# Mutating a minibinder against an ATP-grasp domain-containing protein

The target is an ATP-grasp domain-containing protein from Actinomycetota, possibly a single domain of it.

Target sequence: MSPTAILVGCAELPSGDGDDDAVVPALSSLGFAVSWAPWDAPADFSSADAVILRATWDYAARRAEFLAWCESVPSLFNSAAVVRWNTDKSYLVELLDAGVPVVPTSLVSPGSPASFPSSDFVVKPAVGAGSRGAARFAGGADASAHVAALHAEGHPALIQPYQSSVDTSGELALVYLGGVYSHAFTKGAMLGSTMDDSGLYLSEKLAPASPPADAVAVAEDVLDAASALLGILRAELLYARVDLVRGADGKPLLLELELTEPSLGFRQADPAAATRFASAVRQQLA

Starting binder sequence: MKKEYTEADLEELDARKRDYWKRMAKLGRQIESADSPEERKRLRKEFKELVEEFKAVHELRKENK

Computed backbone of the complex, before any changes:
Amino acid sequence: MSPTAILVGCAELPSGDGDDDAVVPALSSLGFAVSWAPWDAPADFSSADAVILRATWDYAARRAEFLAWCESVPSLFNSAAVVRWNTDKSYLVELLDAGVPVVPTSLVSPGSPASFPSSDFVVKPAVGAGSRGAARFAGGADASAHVAALHAEGHPALIQPYQSSVDTSGELALVYLGGVYSHAFTKGAMLGSTMDDSGLYLSEKLAPASPPADAVAVAEDVLDAASALLGILRAELLYARVDLVRGADGKPLLLELELTEPSLGFRQADPAAATRFASAVRQQLA
Amino acid sequence: MKKEYTEADLEELDARKRDYWKRMAKLGRQIESADSPEERKRLRKEFKELVEEFKAVHELRKENK
Repeated sequence: MSPTAILVGCAELPSGDGDDDAVVPALSSLGFAVSWAPWDAPADFSSADAVILRATWDYAARRAEFLAWCESVPSLFNSAAVVRWNTDKSYLVELLDAGVPVVPTSLVSPGSPASFPSSDFVVKPAVGAGSRGAARFAGGADASAHVAALHAEGHPALIQPYQSSVDTSGELALVYLGGVYSHAFTKGAMLGSTMDDSGLYLSEKLAPASPPADAVAVAEDVLDAASALLGILRAELLYARVDLVRGADGKPLLLELELTEPSLGFRQADPAAATRFASAVRQQLA
Repeated sequence: MKKEYTEADLEELDARKRDYWKRMAKLGRQIESADSPEERKRLRKEFKELVEEFKAVHELRKENK
């Protein structure tokens, strides 16, 4: 009997965004019957051997509904508990408190006063996909109106000093599959672009990368601490994307840990990366 | 009676948290390479115990933030 895998998208991206195209034949070559379905479509998620979150871009606006759906799916990857933890960016504060090198991050809940850095900074919602709701501010600026707008939408705000290295080096994304390093790529600075009505920075500039040893060491610590906070083995994370930037002292800092439905950069990876993903899926089911 | 935590006490809690999650990571690798089902079961029990200890230290540190 062939194992079944459902790759999960959303109504706008019912078959993903194209980055996962190589994953389908890789899973098929290991004997999986593979299909795509939007998470909110009438599909039989309960009978699938693996239900894998790949392009659920609308979840931020529908988080409570999305989490309830995740909890209803028996064989979800990553698990509903991981999704609940990861879809609230307050996880960055938990990692910082655990001693992981994280971009300094302040959480401002509705009703709490905000203070803003004297250097350039970013304000972003605690719940969000991509750069939605994020904005960069000059040092000393009063971002209270932006914070208030995020609070009005029901989101706590995160305030982070801007990492100027992003303008020159971008972000470094390290991809782990089943807890094992797979490949890396760089992402261009979306927040440094002037936004106009054309949506000039809707797409990220991506390129393959070979991560330096210090970045790999930080990414390892990030995954070890995150799995400890979640109370699971690191290998239970089917996929993880660790997004790093360089701080002012040149050391790597965690900007984001993506465990929910990240783009995994298969287009930037070596041809074996999709096979590594498929093998990791099979390993989760063994 | 609430314990008053000094700056040095908080640094010690932070060091204990790092020690715990590093030990959990090492144990996870040992579970993955375990030679027998019996050894894997023993190691998983040890892992669950470390999870509870880590959570306790993590909560204590959060209360004194």

Nothing here is measured in the lab: all structures and binding effects are computational predictions.

1. What do A25V and F47T do to the starting binder, our first reference? Prediction: affinity falls sharply. In the reference, binder A25 on helix 1 rests against target D224, and F47 on helix 2 meets target I232 and L233. The mutant cannot be placed reliably on the target. Small, polar threonine is plausibly a poor partner for that hydrophobic loop, though valine may share the blame. Neither mutation is kept.

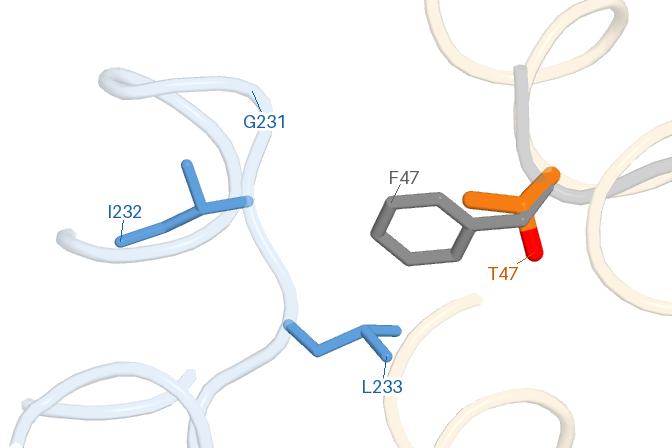
F47T, overlaid on the reference pose near target G231, I232 and L233, with the old side chain gray, the new one orange and target residues blue. The close-ups each come from a single predicted structure, whose polar contacts are dashed; the text follows the consensus of the predictions, so the two can differ.

2. How does the binder respond to E7K and A25G, both on helix 1? Prediction: affinity rises, and this mutant becomes the reference. Position 7 makes no lasting contact with the target as either glutamate or lysine, while G25 only grazes target D224, where alanine had packed. These contacts do not explain the gain, and neither mutation can be credited alone.

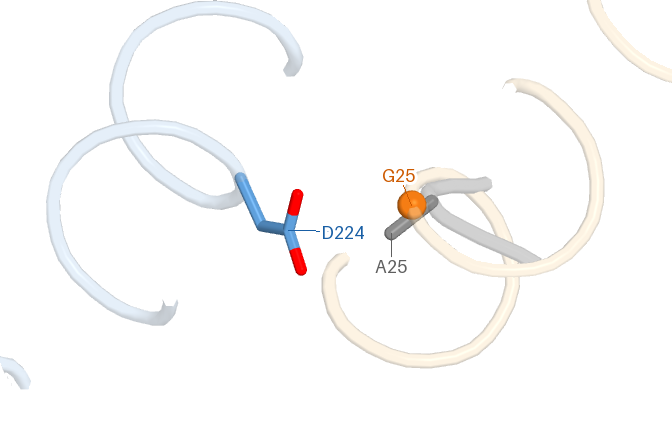
A25G beside target D224.

3. What happens with W21A and M24A? Prediction: a large fall in affinity. Binder W21, on helix 1, hydrogen-bonds to the backbone of target A98 and lies against D221, D224 and A225. One turn along, M24 touches target A228. Alanine barely reaches the target from position 21 and has no stable contact from 24. The likely cost is lost packing plus the lost hydrogen bond, and the reference stays.

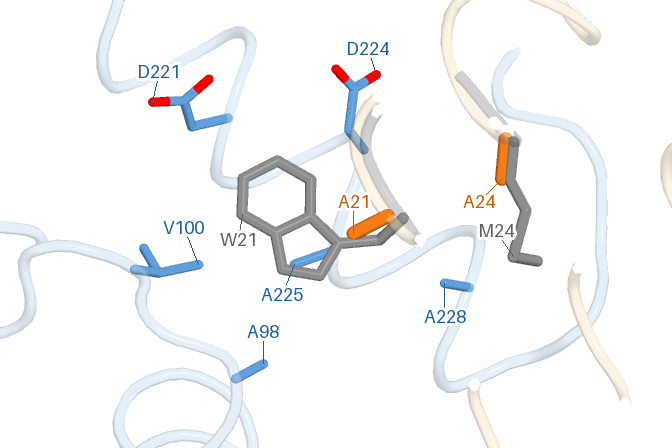
W21A and M24A with target A98, V100, D221, D224, A225 and A228.

4. Where do F47L and H58F, both on helix 2, take the design? Prediction: affinity falls, so both are dropped. Binder F58 keeps histidine's contact with target L229 and adds A98. However, L47 loses target I232 and only brushes L233, and binder V51 comes away from target G231. A looser hold on this loop seems to outweigh anything gained at 58.

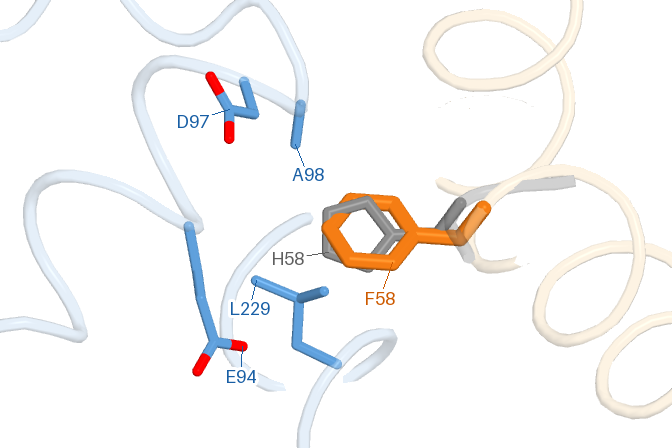
H58F among target E94, D97, A98 and L229.

5. What follows from D14L and M24L on helix 1? Prediction: affinity goes up, and both leucines join the reference. Binder D14 had just skimmed target D97, whereas L14 packs against G99. L24 keeps methionine's contact with target A228. Elsewhere, binder R18 gains a hydrogen bond to the target G99 backbone, and H58 settles against target D97 and A98. Replacing an acid next to another acid with a nonpolar side chain may help, although the two mutations are not tested apart.

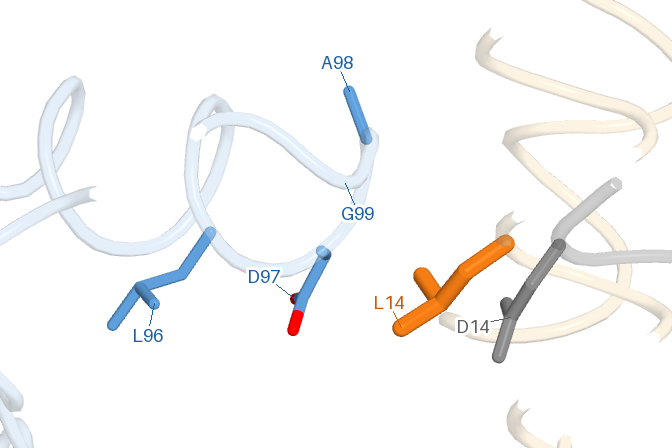
D14L next to target L96, D97, A98 and G99.

6. How does a mutant with F47H and F54S fare? Prediction: its affinity falls. Binder H47 still meets target L233 but lets go of I232. On the same helix, F54 had covered target A228 and L229, and serine finds no steady partner. Binder H58 also loses target D97 and A98, while L14 shifts from target G99 to A98. Polar replacements probably cover this nonpolar surface less well. The reference is unchanged.

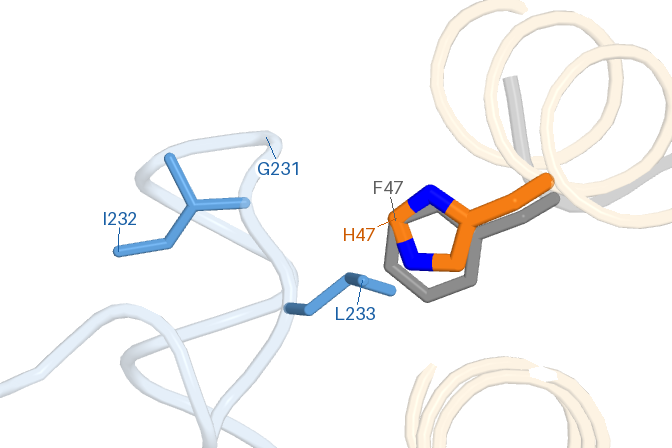
F47H by target G231, I232 and L233.

7. What is the effect of G25S with F47M? Prediction: affinity drops steeply, and the mutant is set aside. In the reference, binder G25 lies at the edge of target D224 and F47 sits on I232 and L233. No trustworthy complex emerges for the mutant, so its contacts are unknown. Methionine is hydrophobic, but its flexible chain may substitute poorly for a flat ring. Serine could also contribute.

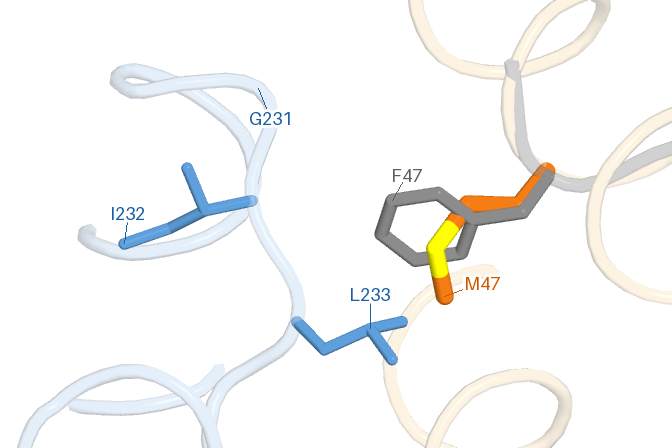
F47M superimposed on the reference pose, with target G231, I232 and L233.

8. What comes of R29L and K62R? Prediction: affinity is about the same. Binder R29, on helix 1, forms a salt bridge with target D224 but also sits near the positive charge of R234. Leucine removes both the attraction and the repulsion, which may cancel out. On helix 2, K62 scarcely touches target E94, and arginine makes no persistent contact. The mutations are not carried forward.

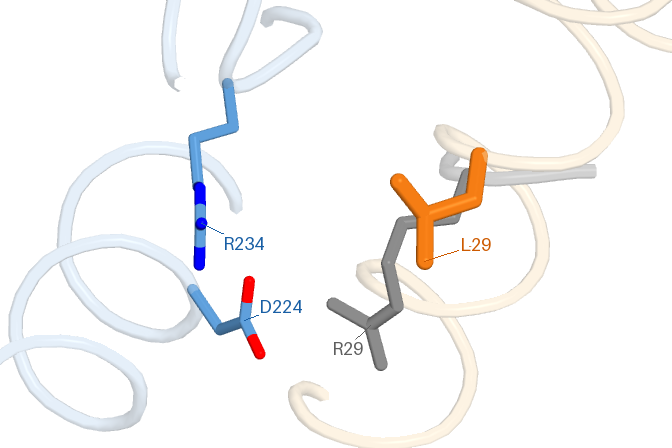
R29L with target D224 and R234.

9. How do R18S and W21Y play out? Prediction: affinity falls a long way, leaving the reference in place. Binder Y21 packs against target V100, D221, D224 and A225 as tryptophan does, but lacks the hydrogen bond to the A98 backbone. S18 gives up arginine's packing and hydrogen bond at target G99. Binder L14 and K17 also lose their packing against target G99 and A98, respectively. This suggests that covering the surface at 21 is not enough when the hold on the target's A98 and G99 slips.

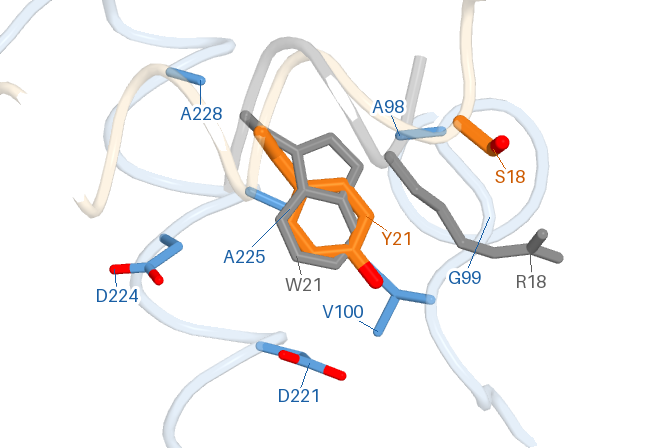
W21Y and R18S with nearby target residues, including A98, G99, V100, D221 and D224.

10. What if the mutations are G28E and F47M? Prediction: a steep fall in affinity, so neither is adopted. Binder G28, on helix 1, lightly touches target L233, which F47 contacts along with I232. The mutant has no dependable binding pose to inspect. Glutamate may put unwelcome bulk and charge beside a hydrophobic patch, but F47M also appears in mutant 7 and could account for much of the loss.

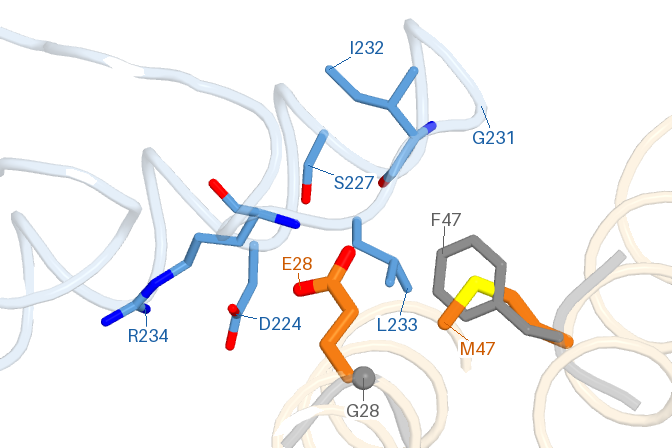
G28E and F47M overlaid on the reference pose, near target D224, S227 and G231 through R234.

11. Which way do K17V and F54D move the design? Prediction: affinity declines. On helix 1, V17 keeps lysine's packing against target A98, but its side chain cannot hydrogen-bond to the D97 backbone. Binder D54 hardly reaches target A228 and loses L229, as might be expected of a short, charged residue facing a nonpolar surface. Binder R61 picks up a hydrogen bond to the D97 backbone, L14 trades target G99 for A98, and W21 loses target V100. The reference stands.

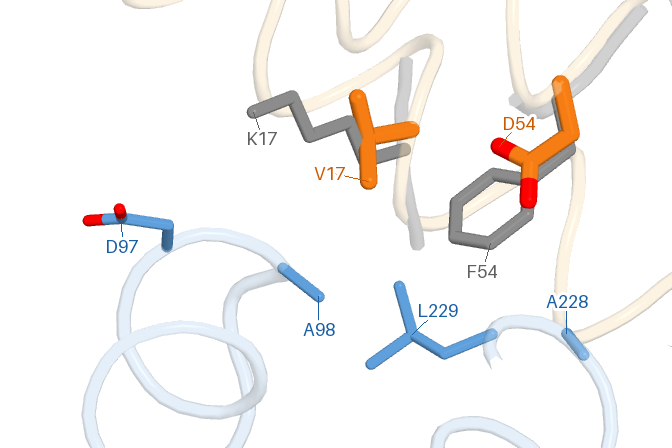
K17V and F54D with target D97, A98, A228 and L229.

12. What do two tryptophans, R18W and H58W, bring? Prediction: affinity falls heavily, and both are discarded. Binder W58 retains histidine's contacts with target D97, A98 and L229, adding packing and a hydrogen bond to E94. But W18 merely skims target A98 and G99, without arginine's backbone hydrogen bond, and binder L14 and K17 lose their packing there. The resemblance to mutant 9 points to the loss of R18, although a cost from W58 cannot be excluded.

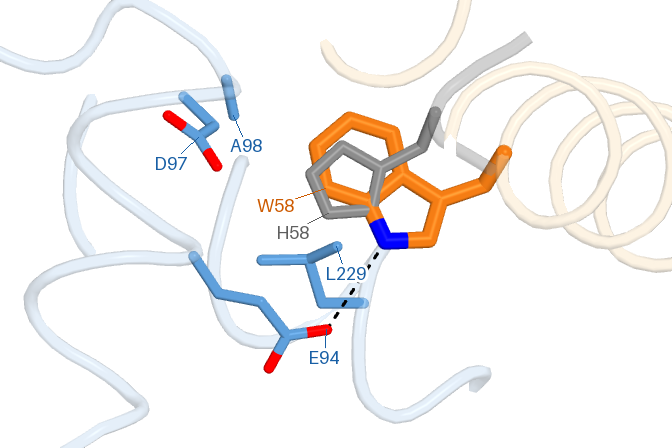
H58W among target E94, D97, A98 and L229.

13. How does the pair L24G and F54Q compare with the reference? Prediction: affinity is far lower. Binder L24 and F54 converge on target A228 from different helices, with F54 also meeting L229. Neither replacement stays in contact, and binder H58 comes away from target D97, A98 and L229 too. The hydrophobic pair may therefore support the neighboring interface as well. Both original residues remain.

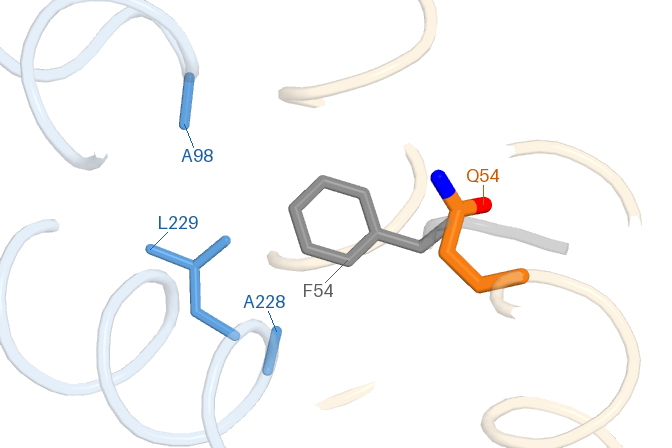
F54Q near target A98, A228 and L229.

14. What results from F47Y and F54K? Prediction: affinity plunges, and the reference is retained. The binder's phenylalanines had covered target I232 and L233 from position 47, and A228 and L229 from 54. The mutant's position on the target is too uncertain to read contacts from. A hydroxyl and a positive charge may suit these nonpolar patches poorly, but tyrosine's own effect is unknown.

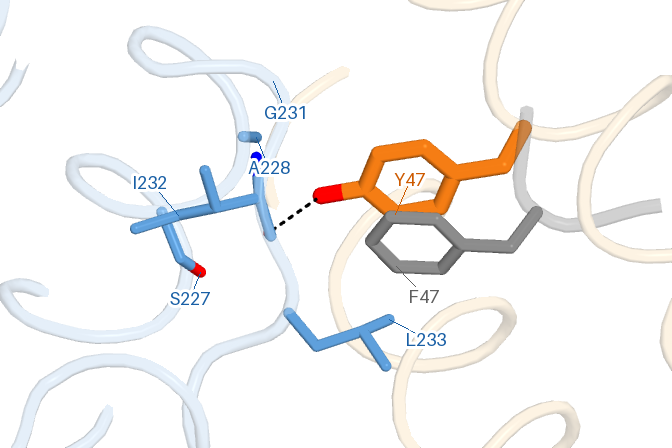
F47Y placed on the reference pose, with target S227, A228, G231, I232 and L233.

15. What changes with K17Q and R61Y? Prediction: affinity rises, making this mutant the reference. Binder Q17 preserves lysine's hydrogen bond to the target D97 backbone and its packing against A98. On helix 2, R61 had no steady partner, whereas Y61 lies against target D97. Binder K62 and K65 now pack there too, and K55 gains a hydrogen bond to the target L229 backbone. Closer engagement of helix 2 is a plausible cause, though the credit belongs to the pair.

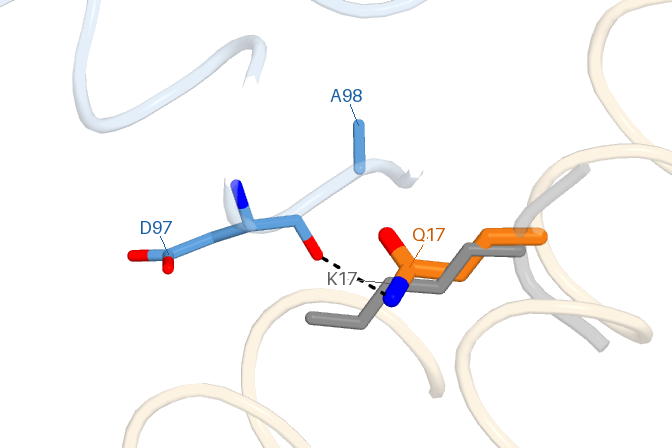
K17Q beside target D97 and A98.

16. How does the binder take W21R and G25Y? Prediction: affinity holds roughly steady, and the reference is kept. Like tryptophan, binder R21 hydrogen-bonds to the target A98 backbone and packs against D224 and A225. It loses V100 but forms a salt bridge with D221. Y25 reaches target R234, whereas glycine only grazed D224, and binder R18 loses its packing against target G99. The gains and losses may simply balance.

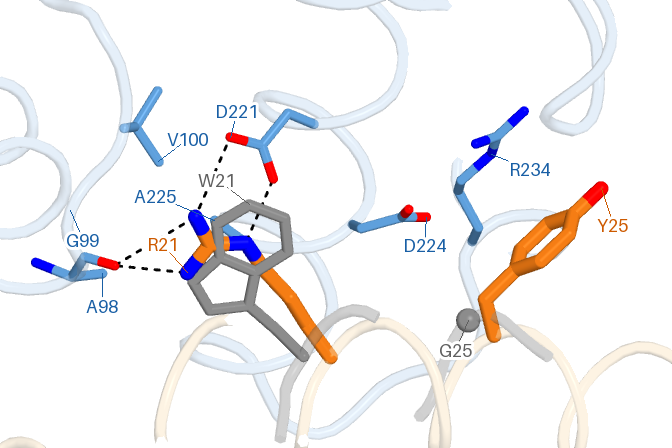
W21R and G25Y with surrounding target residues, including A98, D221, D224, A225 and R234.

The best design overall is mutant 15, which carries E7K, D14L, K17Q, M24L, A25G and R61Y. Its predicted affinity is far higher than the starting binder's, and its interface is modelled with confidence.

Final binder sequence: MKKEYTKADLEELLARQRDYWKRLGKLGRQIESADSPEERKRLRKEFKELVEEFKAVHELYKENK

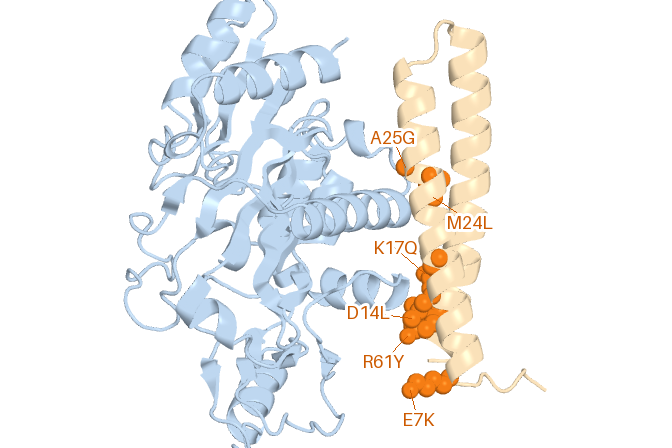
The whole final complex, with the target pale blue, the binder pale orange and side chains that differ from the start as orange spheres.

What does this target want from a binder? Since the mutations come in pairs, the preferences at single positions are inferences. The predictions favor hydrophobic cover for target A228, L229, I232 and L233, supplied by binder F47 and F54 with L24 and I31 alongside. Every mutant that replaces either phenylalanine has lower predicted affinity, even those with leucine or methionine at 47.

They also favor side chains that donate hydrogen bonds to the target backbone from D97 to G99: glutamine or lysine at binder position 17, arginine at 18 and tryptophan at 21. Arginine at 21 preserves that bond and is tolerated, at least together with Y25. Around this core, the favored design puts leucine at 14 against target G99, with histidine at 58 and tyrosine at 61 against target D97. Position 25 follows no simple size rule, since both glycine and tyrosine can be accommodated.

The predictions argue against polar or charged residues at binder positions 47 and 54, against trimming 21 or 24 to a tiny side chain, and against giving up the backbone hydrogen bonds, even when a mutant gains contacts elsewhere.